Mutating a nanobody against the UPF0102 protein B0I21_1023

The target was B0I21_1023, a UPF0102 protein from Sphingobacteriaceae. The site combined one face of a helix, a strand and nearby loops, mixing hydrophobic and charged side chains.

Target sequence: MAKHLDDGKRGEAMAADFLRSQGYKIVTTNWRDRYCEVDIIAKDGGTLVFVEVKARTSIHYGTPETFVDGRKQALLIRAADTYLALSNHEGEIRFDIVSVYLGQEHQIELIKDAFWSN

Starting nanobody: EVQLVESGGGLVQPGGSLTLSCAASGFTSIPPFEAWYRQAPGKKRELVAGIFRAGGTHYADSVKGRFTISRDNAKNSVYLQMNSLRAEDTAVYYCAADEEITGGSEGDFDYWGQGTLVTVSS

Here is the predicted structure of the unmutated complex.
Amino acid sequence: MAKHLDDGKRGEAMAADFLRSQGYKIVTTNWRDRYCEVDIIAKDGGTLVFVEVKARTSIHYGTPETFVDGRKQALLIRAADTYLALSNHEGEIRFDIVSVYLGQEHQIELIKDAFWSN
Amino acid sequence: EVQLVESGGGLVQPGGSLTLSCAASGFTSIPPFEAWYRQAPGKKRELVAGIFRAGGTHYADSVKGRFTISRDNAKNSVYLQMNSLRAEDTAVYYCAADEEITGGSEGDFDYWGQGTLVTVSS
């Protein structure tokens, strides 16, 4: 029980550190509003980026890392709409995925603009 | 009833410009997200640009710097200004809108227009 919570926190912390190493500025983590949640909100230059972190403890593959089903897309769009209403951002928006593999070999993959690739 | 009607398509030379319009009717409030998609013959439909209710925008890499999306709330319309057009921009362009709190089970936009053809030829 506690190990799974620690793995989630580790994955998110690793994703945030990785994004910083890639030049992103972290705005907030674990942003929540009533029905909305976003793992990481960051800036990549002038672009406001909503980041989904996928933390995995197995090297066995399931759904491709770039896949975001339609229900998740709708939830992420609603989250972005809500966040923008609370902020003064007037610029480009993007959705990224960071995959973190927490097994024996920690690997991190950033997929920029992954939300719309279909 | 909700309707999205595109206009402004046509034939244009490479390097030229067009402005597409999407007139929306029947919405009770501004949708959370509105977008332009395009589909060339034999290709998958792809996002071109989107605009959030609060004004944030998104562009596909292939059109950044050339296309601009905007919205006029008074006219209930979304625009796509297309500059420096190329042959590969030839497609049917569709306006789409996502309705707030739809329970959307399949991930597609709730409403789509009929499309407007843009042909860039030379």

All structures and binding outcomes here were computed, with no measured affinities behind them. Numbering runs sequentially along each chain and follows no antibody scheme.

In the starting model, the nanobody's CDR2 loop lay against target helix residues Ile77, Asp81 and Leu84 and paired with the backbone of Gly91 and Ile93. Binder residues Phe33, Leu47 and His58 gathered around target Trp116. Each round mutated the parent sequence, meaning the best design so far, and was judged against it.

Round 1. In the binder's CDR2, phenylalanine 52 was changed to leucine and glycine 56 to threonine. Phe52 had nestled among target Ile77, Ala80, Asp81, Leu84, Ile93 and Phe95, while Gly56 had grazed Leu84, Gly91 and Ile93. Predicted affinity decreased sharply, and the pair was dropped. No reliable complex emerged, and this round alone could not assign the loss to either mutation.

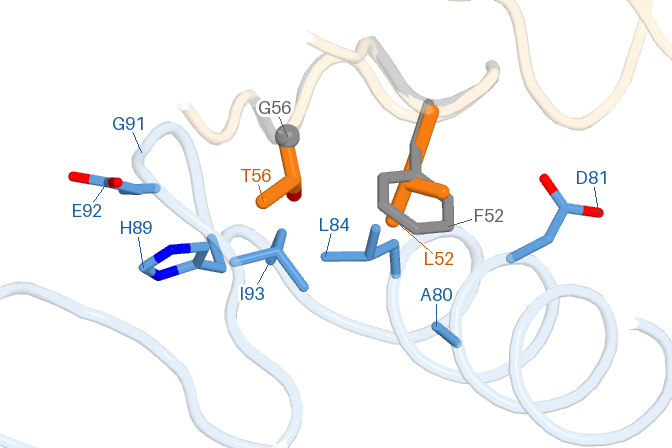
Phenylalanine 52 to leucine and glycine 56 to threonine on the parent's pose, with old side chains gray, new ones orange and target residues, including Asp81, Leu84 and Ile93, blue. Throughout, dashed lines are the polar contacts of just the one model drawn; the description keeps to bonds found in a majority of the models.

Round 2. Binder phenylalanine 52, whose ring bridged the target's helix and strand, was mutated to serine. The result was a large decrease in predicted affinity. The nanobody could not be placed with confidence, probably because a small polar side chain left the hydrophobic patch around target Ile77 and Ile93 uncovered.

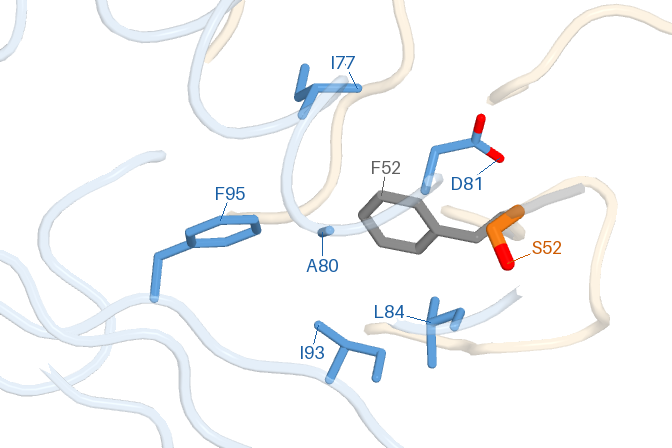
Phenylalanine 52 to serine, overlaid on the parent's pose near target Ile77, Leu84, Ile93 and Phe95.

Round 3. CDR2 alanine 54, which rested against target Leu84, became leucine. Predicted affinity decreased, so alanine stayed. The variant's position was uncertain, but the space beside the helix may have suited a methyl group better than a bulky branched chain.

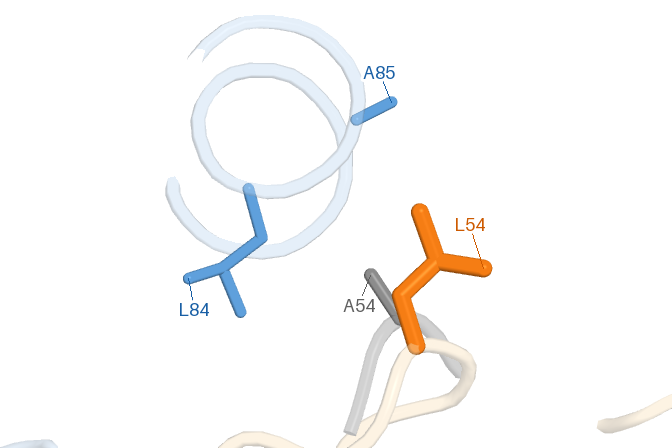
Alanine 54 to leucine beside target Leu84 and Ala85.

Round 4. Mutating binder phenylalanine 52 to glutamate replaced the ring that touched target Ile77, Asp81 and Ile93. Predicted affinity fell steeply, leaving no dependable pose. Burying a carboxylate among hydrophobic residues is costly, and the negative charge of Asp81 likely added repulsion.

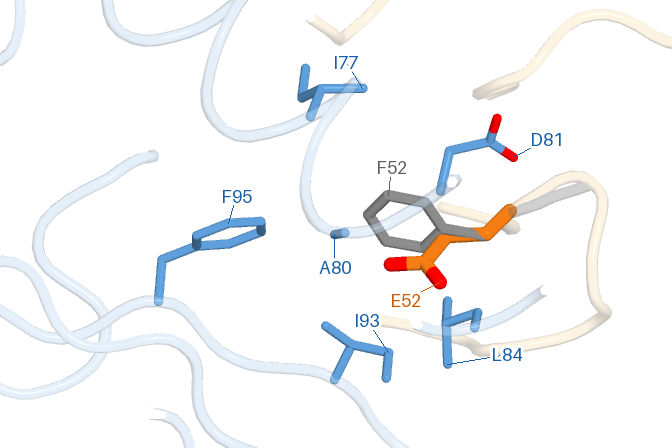
Phenylalanine 52 to glutamate, set on the parent's pose among target Ile77, Asp81, Leu84 and Ile93.

Round 5. Binder glycine 56, in light contact with target Leu84, Gly91 and Ile93, was changed to arginine. This single mutation greatly decreased predicted affinity, and the binding geometry became uncertain. Glycine fits tight spaces and allows backbone angles that other residues resist, and either property could have mattered here despite its few contacts.

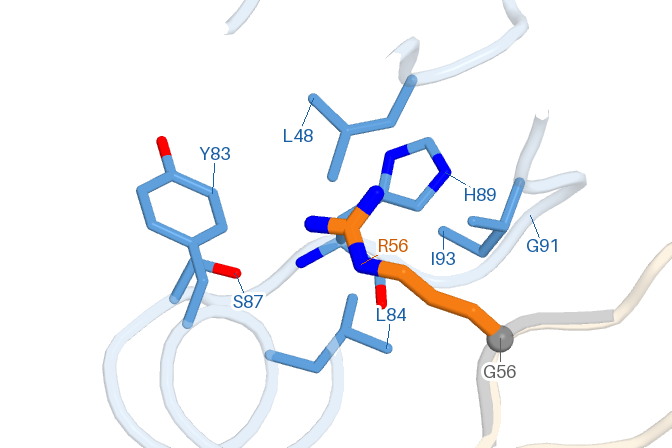
Glycine 56 to arginine on the parent's pose, near target Tyr83, Leu84, His89 and Ile93.

Round 6. Proline 32 to glutamate in CDR1 was combined with threonine 57 to valine in CDR2. Pro32 had leaned on target Asp81, and Thr57 had formed backbone-to-backbone hydrogen bonds with target Gly91 and Ile93. Predicted affinity was essentially unchanged, and the parent sequence was kept. Glu32 made a salt bridge with target Arg78, and Val57 preserved the backbone bonds. Binder Arg53 and Ala54 gained backbone hydrogen bonds to Asp81, and Ala54 reached target Ala85. The contacts did not explain why these additions brought no benefit.

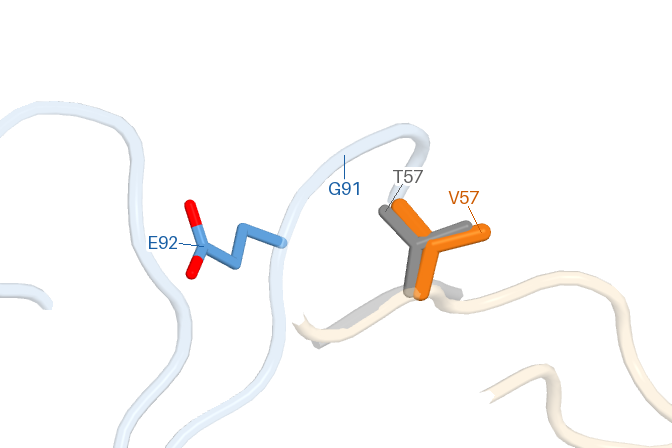
Threonine 57 to valine beside target Gly91 and Glu92.

Round 7. The binder received proline 32 to leucine and glycine 56 to tyrosine. The proline had touched target Asp81, and the glycine had skimmed Leu84, Gly91 and Ile93. A large decrease in predicted affinity followed, with no trustworthy model of the complex. Crowding at position 56 would agree with round 5, although Leu32 could also have contributed.

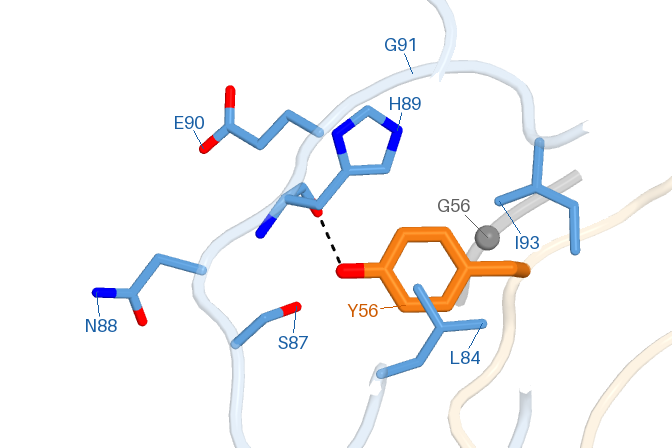
Glycine 56 to tyrosine near target Leu84, His89, Gly91 and Ile93.

Round 8. CDR2 tyrosine 59, whose backbone hydrogen-bonded to target Glu92, was mutated to isoleucine. Predicted affinity held about steady, and the mutation was not adopted. Ile59 made the same bond, suggesting that the main chain mattered more than the side chain here.

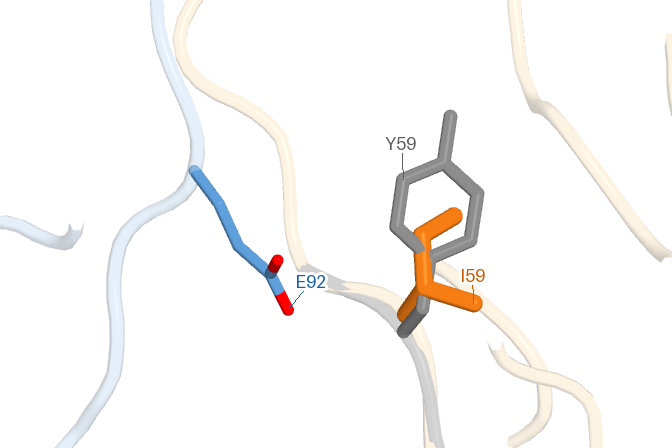
Tyrosine 59 to isoleucine beside target Glu92.

Round 9. Binder phenylalanine 52 became asparagine, and threonine 57 became isoleucine. The former had covered the target's hydrophobic patch, and the latter had paired with the backbone of Gly91 and Ile93. Predicted affinity dropped far below that of the parent sequence. No clear pose was found. A polar residue at 52 was a plausible cause, as with serine, but its effect was not isolated.

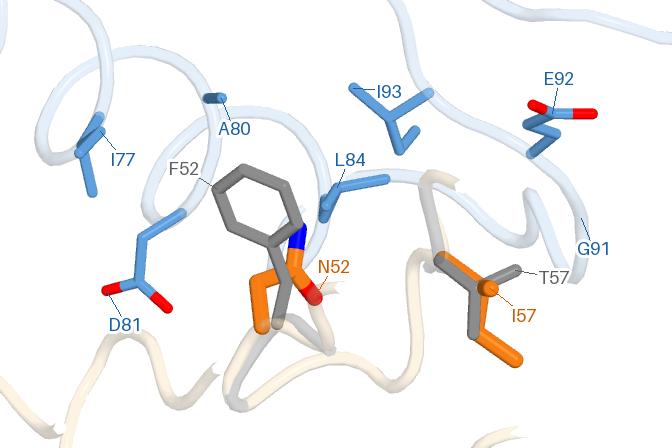
Phenylalanine 52 to asparagine and threonine 57 to isoleucine on the parent's pose, with target Ile77, Leu84, Gly91 and Ile93.

Round 10. Phenylalanine 33 to valine in CDR1 accompanied phenylalanine 52 to asparagine. Phe33 had contacted target Ile77 and Trp116, sharing Ile77 with Phe52. Predicted affinity decreased heavily, and the complex could not be modelled reliably. Removing both rings presumably stripped away much of the hydrophobic contact, though their shares were unknown.

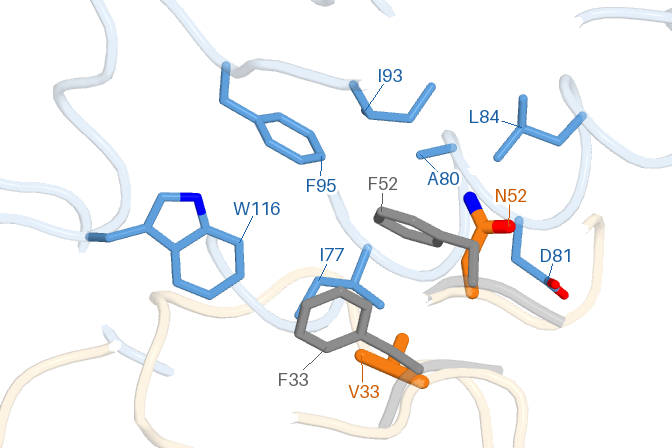
Phenylalanine 33 to valine and phenylalanine 52 to asparagine on the parent's pose, with target Ile77, Ile93 and Trp116.

Round 11. Binder phenylalanine 33, against target Ile77 and Trp116, was changed to tyrosine, and glycine 56, close to target Gly91, to methionine. The pair caused a steep decrease in predicted affinity and gave no convincing pose. Every variant lacking Gly56 had fared similarly, which cast suspicion on the methionine and left the tyrosine's effect unresolved.

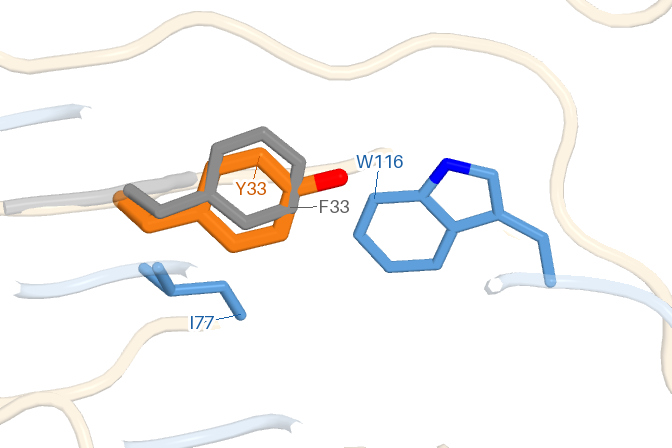
Phenylalanine 33 to tyrosine, laid onto the parent's pose beside target Ile77 and Trp116.

Round 12. In CDR3, glycine 107, which brushed target Gly70, Arg71 and Gln73, was mutated to serine. There was no appreciable change in predicted affinity, and the parent sequence stood. Ser107 only grazed Gly70, so this position seemed peripheral enough to accept a small side chain.

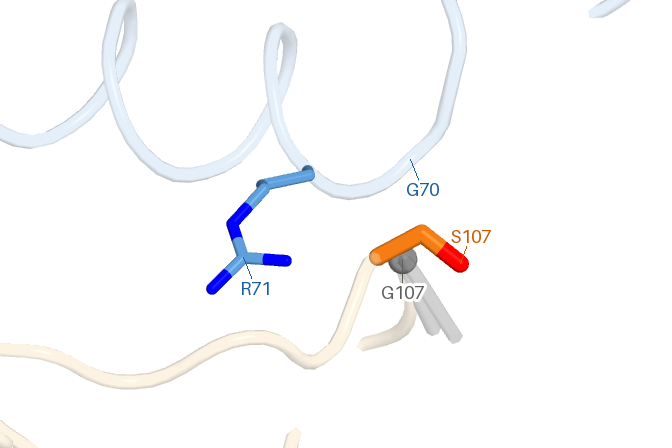
Glycine 107 to serine near target Gly70 and Arg71.

Round 13. CDR3 isoleucine 101, which had no persistent contact with the target, became tyrosine. Predicted affinity increased greatly, and this variant became the parent sequence. The nanobody shifted, with Tyr101 lying against target Ile77, Arg78 and Asp81 and hydrogen-bonding to Asp81. Tyrosine's longer reach, broad ring and hydroxyl probably gave CDR3 an anchor on the helix.

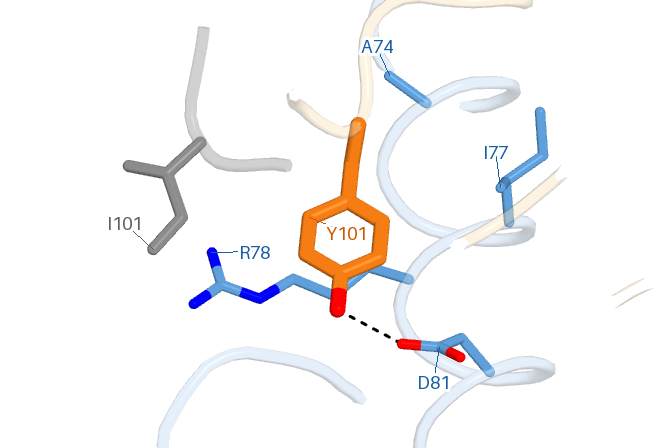
Isoleucine 101 to tyrosine, with the old binder laid onto the new pose beside target Ala74, Ile77, Arg78 and Asp81.

Round 14. Binder threonine 57 was changed to leucine and histidine 58 to phenylalanine. Thr57 had paired with the target backbone, while His58 had touched Trp116 and hydrogen-bonded to Asp113 and the backbone of Ile93. Predicted affinity decreased sharply, and both mutations were discarded. The pose was uncertain. Phenylalanine cannot make histidine's side-chain hydrogen bonds, a possible cause, but Leu57 could not be ruled out.

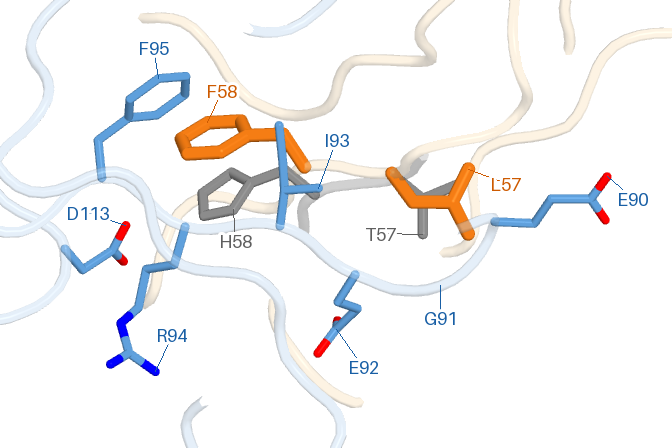
Threonine 57 to leucine and histidine 58 to phenylalanine near target Gly91, Ile93 and Asp113.

Round 15. Binder phenylalanine 52, still seated between the target's helix and strand, was mutated to isoleucine. Predicted affinity stayed about level, so the parent sequence was retained. Ile52 kept target Ala80, Asp81, Leu84 and Ile93, lost Ile77 and Phe95, and reached Trp116. Binder Arg53 and Ala54 gained backbone hydrogen bonds to Asp81, and binder Asp61 no longer sat near the like charge of target Asp113. At least with Tyr101 present, a hydrophobic side chain apparently sufficed without a ring.

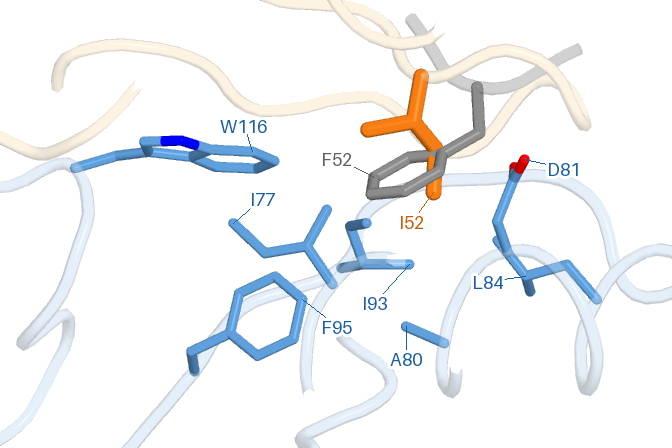
Phenylalanine 52 to isoleucine among target Ala80, Asp81, Leu84, Ile93 and Trp116.

Round 16. Binder threonine 57, the backbone partner of target Gly91 and Ile93, became histidine. Predicted affinity increased, and His57 joined Tyr101 in the parent sequence. The histidine kept the pairing, pressed against Gly91 and hydrogen-bonded to the backbone of target Glu90. Elsewhere, binder Ser105 gained a hydrogen bond to target Gln73. The polar ring likely helped by engaging the target loop's exposed backbone.

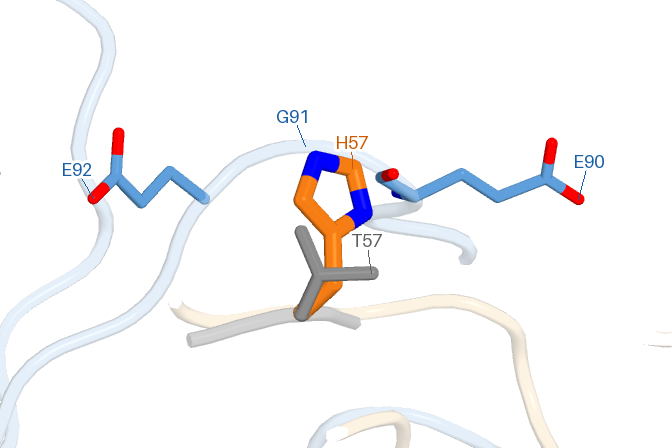
Threonine 57 to histidine beside target Glu90, Gly91 and Glu92.

Round 17. CDR3 glycine 104, which lightly touched target Gln73, Ile77 and Trp116, was changed to aspartate. Predicted affinity showed a large decrease, and glycine was kept. Asp104 found no stable partner and the nanobody moved. Although binder Phe33 and Arg53 gained contact with the helix, Tyr101 lost its hold on target Ile77 and Asp81. The charged side chain may have fitted poorly or reshaped the loop, dislodging that anchor.

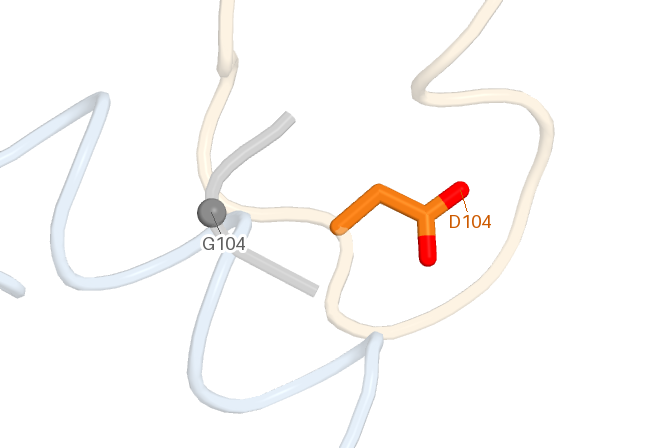
Glycine 104 to aspartate, with the old binder laid onto the new pose and no target residue near enough to draw.

Round 18. Binder phenylalanine 33 to tyrosine was paired with phenylalanine 52 to leucine. In the parent sequence, Phe33 had rested on target Trp116, and Phe52 had filled the patch around Ile77, Leu84 and Ile93. An increase in predicted affinity carried both forward. Tyr33 stayed against Trp116 and added a hydrogen bond to it, while Leu52 touched Ile77, Asp81 and Ile93. Binder Glu100 gained a salt bridge with target Arg78, and Ala54 gained a backbone bond to Asp81 and contact with Ala85. In exchange, Asp81 lost its contact with binder Pro32 and its salt bridge with Arg53, and His58 lost its bond to Ile93. Neither mutation could be credited alone, but their success suggested that replacing Gly56 had driven the losses in rounds 1 and 11, albeit in a different parent sequence.

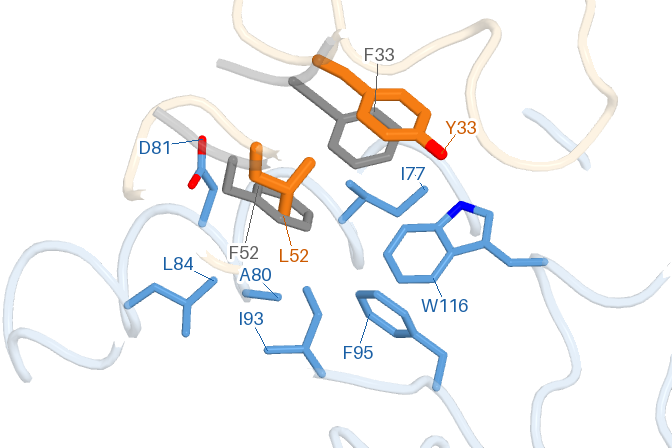
Phenylalanine 33 to tyrosine and phenylalanine 52 to leucine near target Ile77, Asp81, Ile93 and Trp116.

The best design came from round 18 and carried Tyr33, Leu52, His57 and Tyr101. Its predicted affinity was far above that of the starting nanobody, and its interface was modelled with confidence.

Final nanobody: EVQLVESGGGLVQPGGSLTLSCAASGFTSIPPYEAWYRQAPGKKRELVAGILRAGGHHYADSVKGRFTISRDNAKNSVYLQMNSLRAEDTAVYYCAADEEYTGGSEGDFDYWGQGTLVTVSS

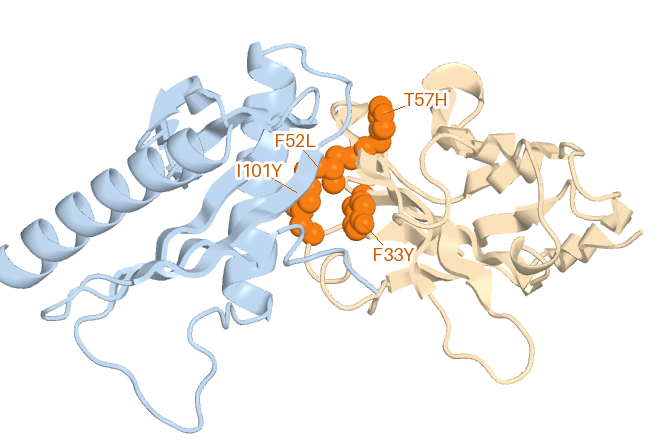
The whole final complex, with the target pale blue, the binder pale orange and side chains that differ from the start as orange spheres.

Against this target, the predictions favored a binder that held the helix, the Glu90 to Ile93 backbone and Trp116 together. On the helix, they favored tyrosine at binder position 101, offering both a ring and a hydrogen bond to target Asp81, and a sizeable hydrophobic residue at 52: phenylalanine or, in the later designs, isoleucine or leucine. Along the target backbone, they favored histidine at 57. Target Trp116 was surrounded by binder Tyr33, Leu47 and His58, while salt bridges joined binder Lys64 to target Glu92 and binder Glu100 to target Arg78.

The predictions disfavored polar or charged residues at binder position 52, leucine's bulk at 54, aspartate at 104, and Leu57 combined with Phe58. Every variant that replaced Gly56 also lost much predicted affinity, so the models favored keeping Ala54, Gly56 and Gly104 small, however modest their own contacts looked.